Client: My target is a transcriptional regulator from Pseudomonadota, possibly just one domain: MGIIKKETNVTPTFSEKPTPEEVKAARINAGLTQVQAAARFGYSLRNWQAKEDAGSNGRSLSIGEYELLLLMGNSHPTLVATHRVVTKLTNK

The starting nanobody is: EVQLVESGGGVVQPGGSLRLSCAASGSTSGMIYMAWYRQAPGKQRELVALITRKGKTDSADSVKGRFTISRVNAKDTVYLQMNSLRPEDTALYYCYMYEILGLRATRYWGQGTLVTVSS

The two are predicted to dock like this:
Amino acid sequence: MGIIKKETNVTPTFSEKPTPEEVKAARINAGLTQVQAAARFGYSLRNWQAKEDAGSNGRSLSIGEYELLLLMGNSHPTLVATHRVVTKLTNK
Amino acid sequence: EVQLVESGGGVVQPGGSLRLSCAASGSTSGMIYMAWYRQAPGKQRELVALITRKGKTDSADSVKGRFTISRVNAKDTVYLQMNSLRPEDTALYYCYMYEILGLRATRYWGQGTLVTVSS
């Protein structure tokens, strides 16, 4: 008698990169200016602006970067993110 | 399944105003943003304005200061207030919703409402 174990789902989160307008909406929802988003994600402002430009030859955000942006706006469908609170240490 | 129904289009003289409405029906719990797009004859569809889940907004440079997108809290209705209308605003205006549920992105389009600005 054999038992077939169901595999856990290891599929990536989204099947495709966001469109430039989806990136813009997620940034705005997170309360970030383009300057702030560029700095937070390690891009120049010009490179960030290309990610929101539908006519650009530039690339959109990667799927992982998009997930982080959705988390920052509290709009990720399956995950939440909170800032870690550093507990004050007391010496005796 | 979400359905989007636009209303409020019509014929108006230059300088006039119109208010478009978009009612969403069905479950909208996964909505990330709603938007208005427009398409003039022979042109590509373009984003006019968007409003996000948190109520933040943006609009195209060509309509900034003239068009305002808004949403009534706790309602699935989005509005586009169009002031100081110009002949180049003549287009079919579409309501749009981007939704993410269970890591699946779904994009909904309304049927469109025609806005004609002519003297």

How does it sit?

Consultant: Every structure and outcome here is computed, and none has been checked by experiment. Numbering is sequential along each chain, not an antibody scheme. The binder's Y33 in CDR1 and L50, T52 and K56 in CDR2 lie along the target helix bearing A25, I28 and N29. In CDR3, I100 and L103 meet the target's F14. Salt bridges join binder D58 to target K24, and binder R107 to target E22.

Client: The first step is L50R with K54H. L50 rests on the target's K24 and A25, while K54 hydrogen-bonds to its N29 and G73. Would predicted binding suffer?

Consultant: Yes, severely, so the starting design remains the baseline. No reliable pose emerges. Arginine beside the target's positive K24 may be unwelcome, though K54H could also contribute.

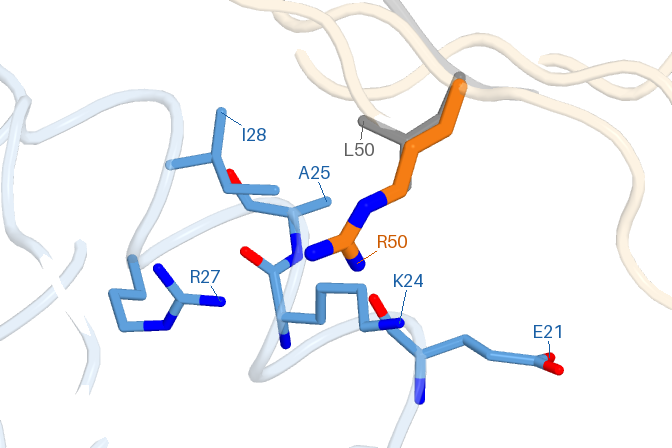
L50R laid onto the earlier pose near target K24 and A25, with the old side chain gray, the new orange and target residues blue. Here and below, any dashes link polar atoms that lie close in one sampled model; the text goes by what most predictions agree on, which may be fewer bonds.

Client: Next come I32Q and K54R. I32 grazes the target's S75, and K54 holds its N29 and G73. Is this predicted to bind more strongly or weakly than the baseline?

Consultant: More strongly, and it becomes the baseline. Q32 hydrogen-bonds to the side chain and backbone of target S75, while R54 trades G73 for another bond to N29. Polar partners seem to suit this edge, but the mutations share the credit.

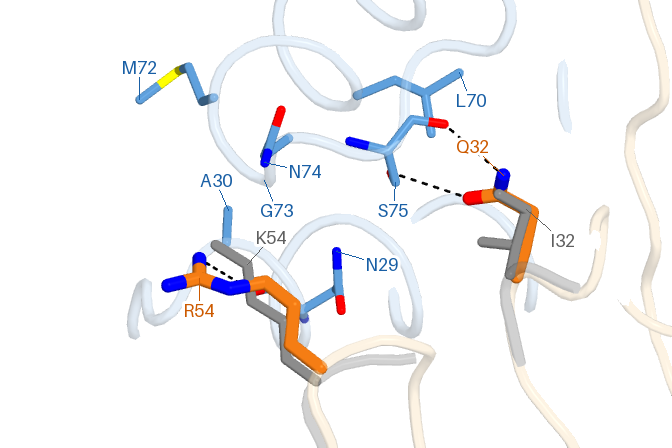
I32Q and K54R near target N29, G73 and S75.

Client: Y33 lies against the target's E22 and A25, and L103 against its P12, T13 and F14. Is Y33P with L103F a predicted upgrade or downgrade?

Consultant: A steep downgrade, so we drop it. The binder finds no convincing placement. Proline removes an aromatic face and may distort the backbone, though L103F cannot be cleared.

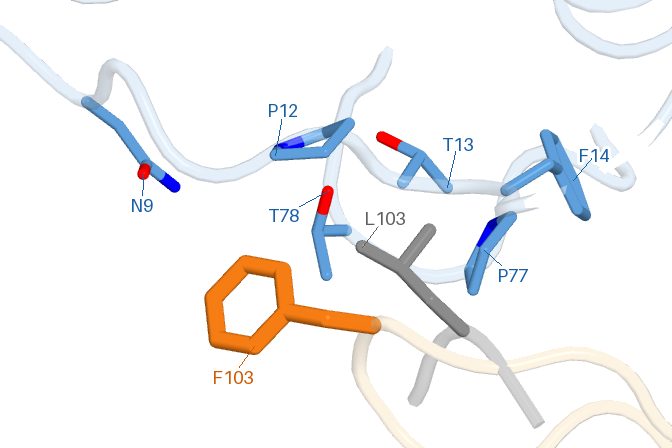
L103F beside target P12, T13 and F14.

Client: Take Y33F, Y96A and Y98R. Y33 and Y98 press on the target's E22, which Y96 only brushes. Is modelled binding preserved?

Consultant: No, it falls sharply, and the baseline stays. F33 keeps its contacts and adds target E21, R98 forms a salt bridge with E22, and A96 has no steady contact. That hardly explains the size of the drop; perhaps Y96 supports the binder's own structure.

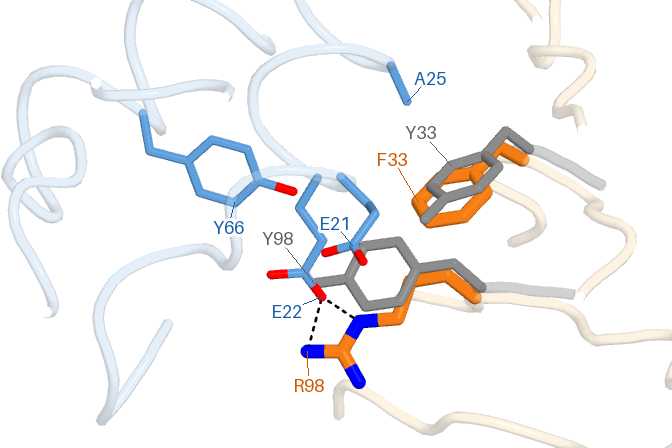
Y33F and Y98R near target E21, E22 and A25.

Client: Q32 bonds to the target's S75, and Y96 skims its E22. Briefly: Q32S plus Y96N, and predicted binding?

Consultant: Badly impaired, with no trustworthy pose, so neither is kept. Serine may be too short to reach S75, and Y96 is again missing.

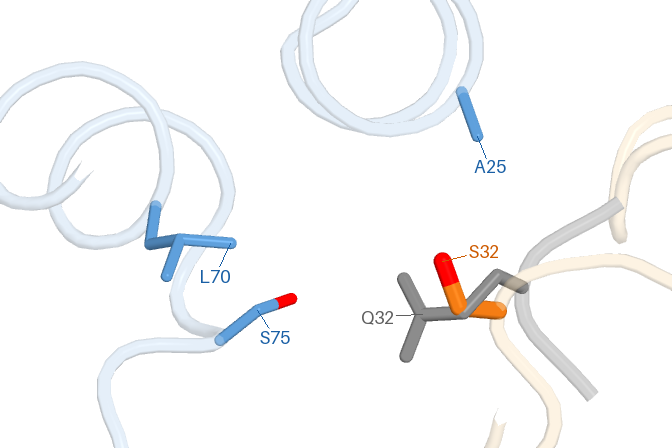
Q32S near target A25, L70 and S75.

Client: Now Y33R, R53K and G102L. Y33 covers the target's E22 and A25, R53 leans on its S75, and G102 grazes its P77 and T78. Does the variant lose predicted affinity?

Consultant: Yes, a great deal, and we discard it. Without a dependable pose I can only infer that arginine replaces the ring poorly, or that leucine crowds the loop.

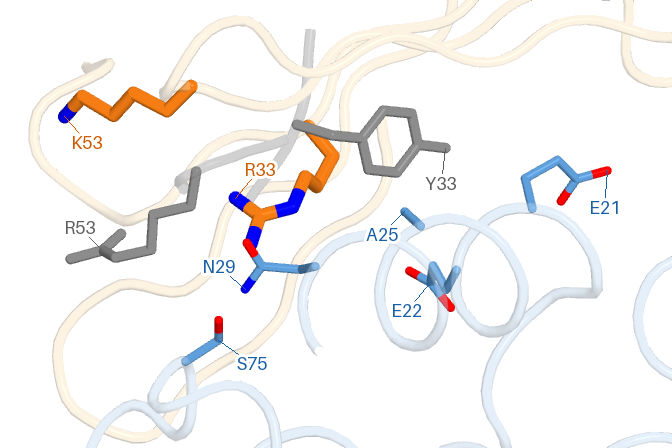
Y33R and R53K near target E22, A25 and S75.

Client: Y98 sits on the target's E22, and L103 on its P12, T13 and F14. With Y98N and L103Y, would modelled binding suffer?

Consultant: No, it would improve, giving a new baseline. N98 still touches E22. Y103 hydrogen-bonds through its backbone to target T13 and rests on T78, while I100 picks up target Y66. A better-seated CDR3 is plausible, though neither mutation is isolated.

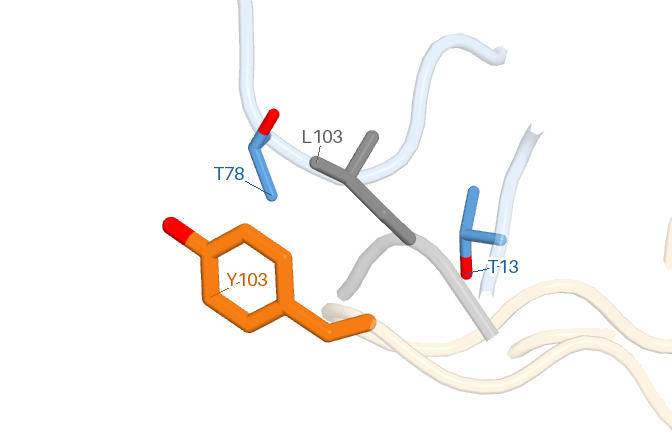
L103Y near target T13 and T78, with the old binder laid onto the new pose.

Client: A105 makes a backbone bond with the target's T11, and T106 skims its N9 and V10. Is A105K with T106S predicted to be stronger or weaker?

Consultant: Neither, about on par, so the baseline holds. K105 meets target F14 and forms a salt bridge with E22. But the T11 bond goes, S106 has no steady contact and N98 leaves E22, so gains and losses may cancel.

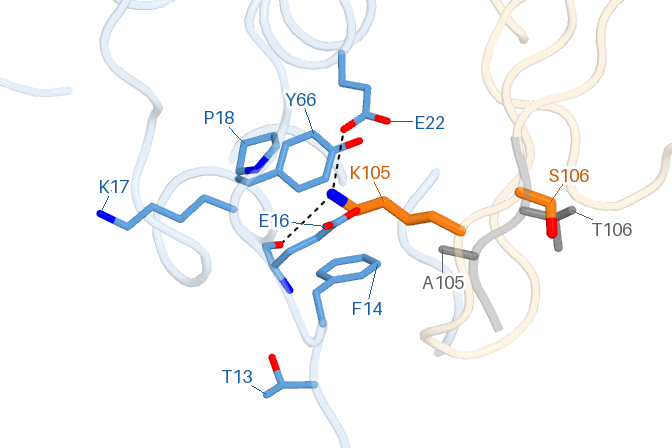
A105K and T106S near target F14 and E22.

Client: Consider Y33F, K56L and A105K. Y33 contacts the target's E21, E22 and A25, K56 its I28, N29 and G31, and A105 its T11. Upgrade or downgrade in predicted binding?

Consultant: An upgrade, and all three enter the baseline. The pose shifts. F33 keeps the same partners, L56 lies on target I28 and N29, and K105 again engages F14 and E22. Leucine plausibly suits the nonpolar I28, but no single mutation can claim the gain.

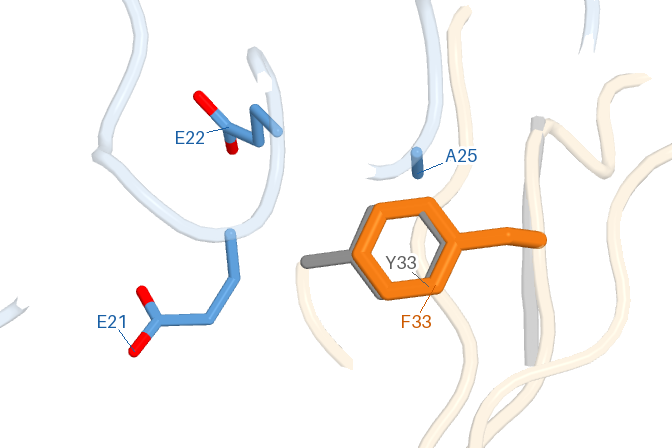
Y33F against target E21, E22 and A25.

Client: What about Y96G, G102S and Y103V? Y96 and G102 touch the target only lightly. Y103 now nestles among its P12, T13, F14, H76, P77 and T78, hydrogen-bonding to E67 and T78. Is predicted binding preserved?

Consultant: No, it is greatly reduced, so we keep the baseline. V103 reaches only T13, and the binder's F33, N98 and R107 lose contacts with target E22. Valine probably underfills the site, and losing Y96 may compound that.

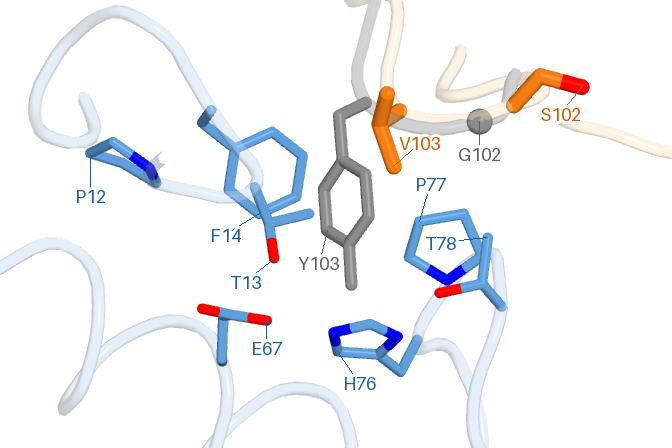
Y103V and G102S near target T13, F14, E67 and P77.

Client: T52 touches the target's A25 and I28 and hydrogen-bonds to its N29, while R53 rests on its S75. In short, what do T52I and R53T do to computed binding?

Consultant: They impair it and are set aside. I52 keeps the packing but has no hydroxyl for N29, T53 lacks steady contact, and Q32 loses its bonds to target S75. Those missing polar links probably matter.

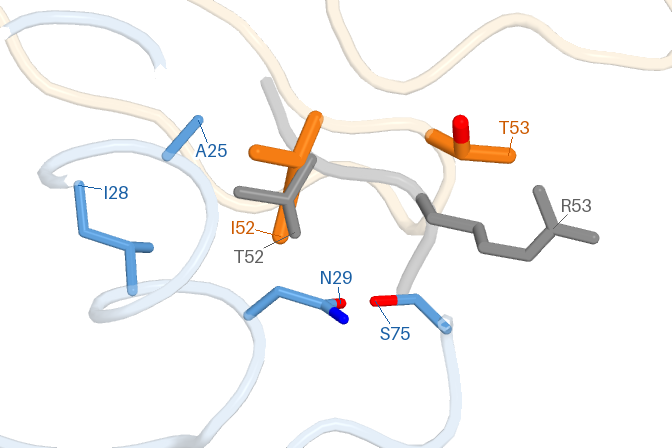
T52I and R53T near target A25, I28, N29 and S75.

Client: Then T52N, L56W and Y103L. T52 and L56 both lie on the target's I28 and N29, and Y103 spans its F14 and P77 loops. Is predicted affinity lost?

Consultant: Yes, heavily; the baseline stands. N52 barely reaches the helix, L103 keeps only target P12, T13 and F14, and Q32 lets go of S75. W56 adds target G31, apparently too little to offset loosening on both sides.

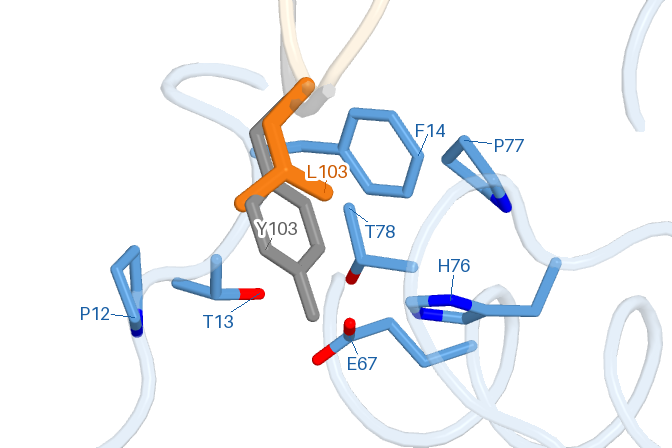
Y103L near target P12, T13, F14 and P77.

Client: I100 contacts the target's F14, Y66 and P77, G102 grazes F14 and P77, and Y103 bonds to its E67 and T78. Would I100G, G102N and Y103F hurt predicted binding?

Consultant: Yes, greatly, so none carries forward. G100 scarcely touches, N102 has no steady partner, and F103 moves to target F14 and S15. Losing both isoleucine's bulk and tyrosine's hydroxyl probably unseats the loop.

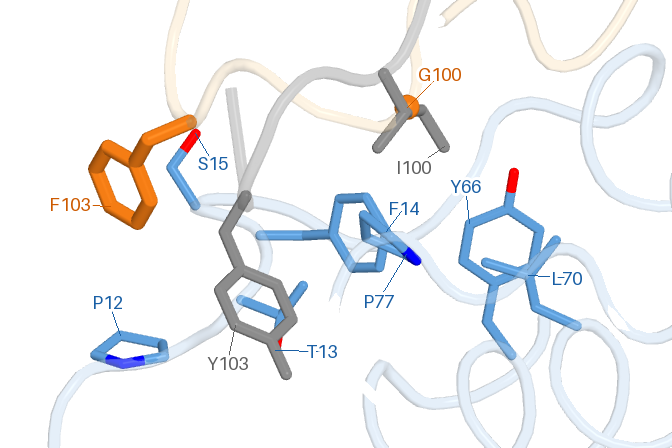
Y103F and I100G near target F14, Y66 and P77.

Client: Suppose T52V, R53P and Y103A. T52 bonds to the target's N29, R53 meets its S75, and Y103 lies between its F14 and P77 loops. Stronger or weaker, as modelled?

Consultant: Weaker, leaving the baseline unchanged. V52 packs without the hydrogen bond, P53 meets target N29, and A103 touches only T13. Those losses fit a decline, but don't explain why it is milder than with valine or leucine at 103.

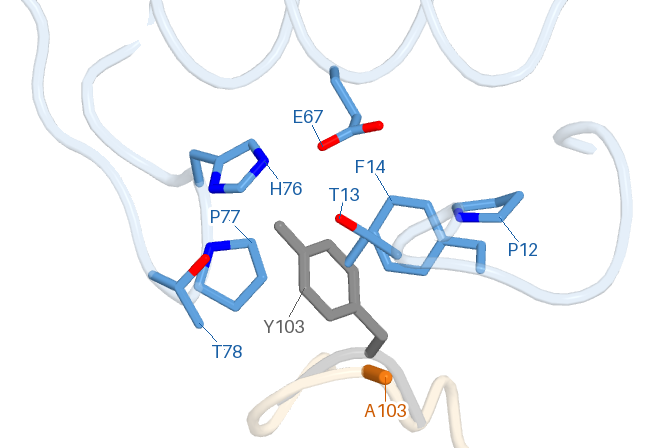
Y103A near target T13, F14 and P77.

Client: Q32 bonds to the target's S75, D58 pairs with its K24, and R107 with its E16 and E22. Is Q32Y with D58W and R107I a predicted upgrade or downgrade?

Consultant: A downgrade, and it isn't adopted. Y32 spreads across target A25, A26, N29, L70 and S75, W58 lies on K24 and I28, and I107 has no steady contact. Extra packing apparently fails to repay the lost hydrogen bonds and salt bridges.

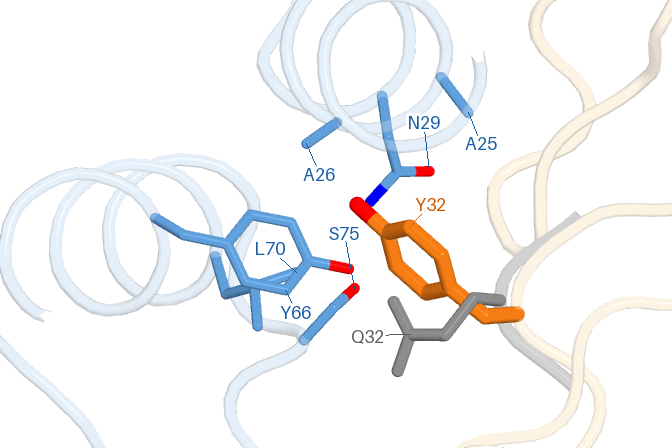
Q32Y near target A25, N29, L70 and S75.

Client: R54 hydrogen-bonds to the target's N29, and R107 bridges its E16 and E22. Is predicted binding preserved with R54N and R107K?

Consultant: Yes, essentially, though the baseline stays. N54 bonds to target N29 and the G73 backbone, while K107 only brushes T19 and E22. The new hydrogen bonds may balance the lost salt bridges.

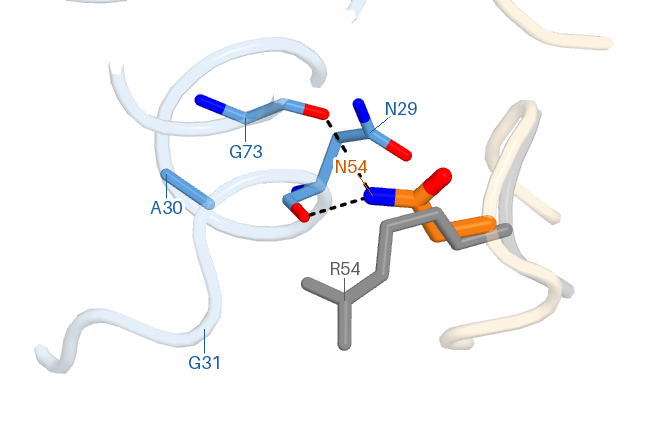
R54N near target N29 and G73.

Client: R53 rests on the target's S75, R54 holds its N29, and R107 pairs with its E16 and E22. Briefly: R53Y, R54Y and R107Q, and predicted binding?

Consultant: Severely impaired, so all are rejected. Y53 grazes target N29, Y54 turns to N74, and Q107 barely reaches T19 and E22. The previous step tolerates losing those salt bridges, so the loosened hold on N29 is a likelier culprit.

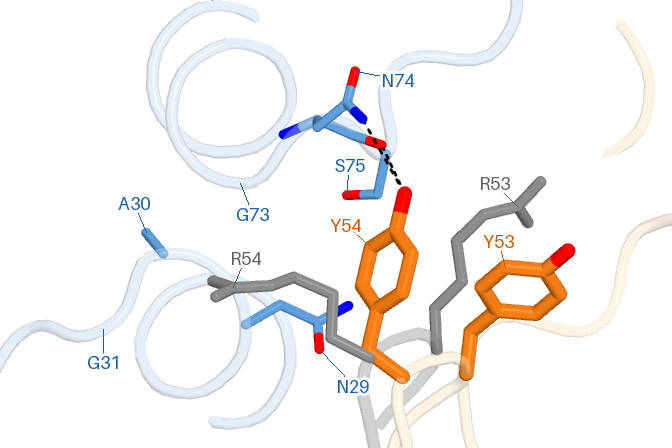
R53Y and R54Y near target N29, N74 and S75.

Client: Which design comes out best?

Consultant: The one carrying I32Q, Y33F, K54R, K56L, Y98N, L103Y and A105K. It has a confident modelled interface and is predicted to bind far better than the start: EVQLVESGGGVVQPGGSLRLSCAASGSTSGMQFMAWYRQAPGKQRELVALITRRGLTDSADSVKGRFTISRVNAKDTVYLQMNSLRPEDTALYYCYMNEILGYRKTRYWGQGTLVTVSS

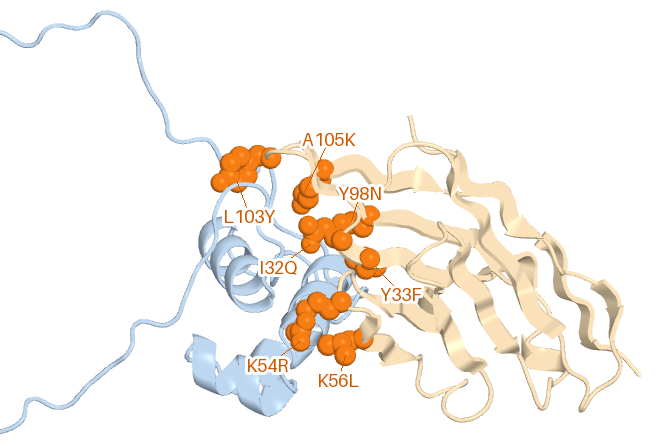
The final complex, target pale blue and binder pale orange, with side chains that differ from the start as orange spheres.

Client: So what does this target want?

Consultant: Along the target helix from E21 to N29, the predictions favor an aromatic ring at binder position 33 and leucines at 50 and 56. They favor hydrogen bonding at its end: threonine at 52 and arginine or asparagine at 54 for target N29, and glutamine at 32 for target S75, with R53 alongside.

In CDR3, they favor isoleucine at 100 and tyrosine at 103, covering the target's F14 and P77, with the tyrosine also offering hydrogen bonds. Charges are complementary: binder D58 faces target K24, while K105 and R107 face target E22, helped by the polar N98.

The predictions discourage arginine at 50, proline or arginine at 33, shrinking 100 or 103, and trading polar links for bulk. Every variant replacing Y96 or G102 also fares badly, despite their slight contacts. Since the mutations always come in groups, each preference remains an inference.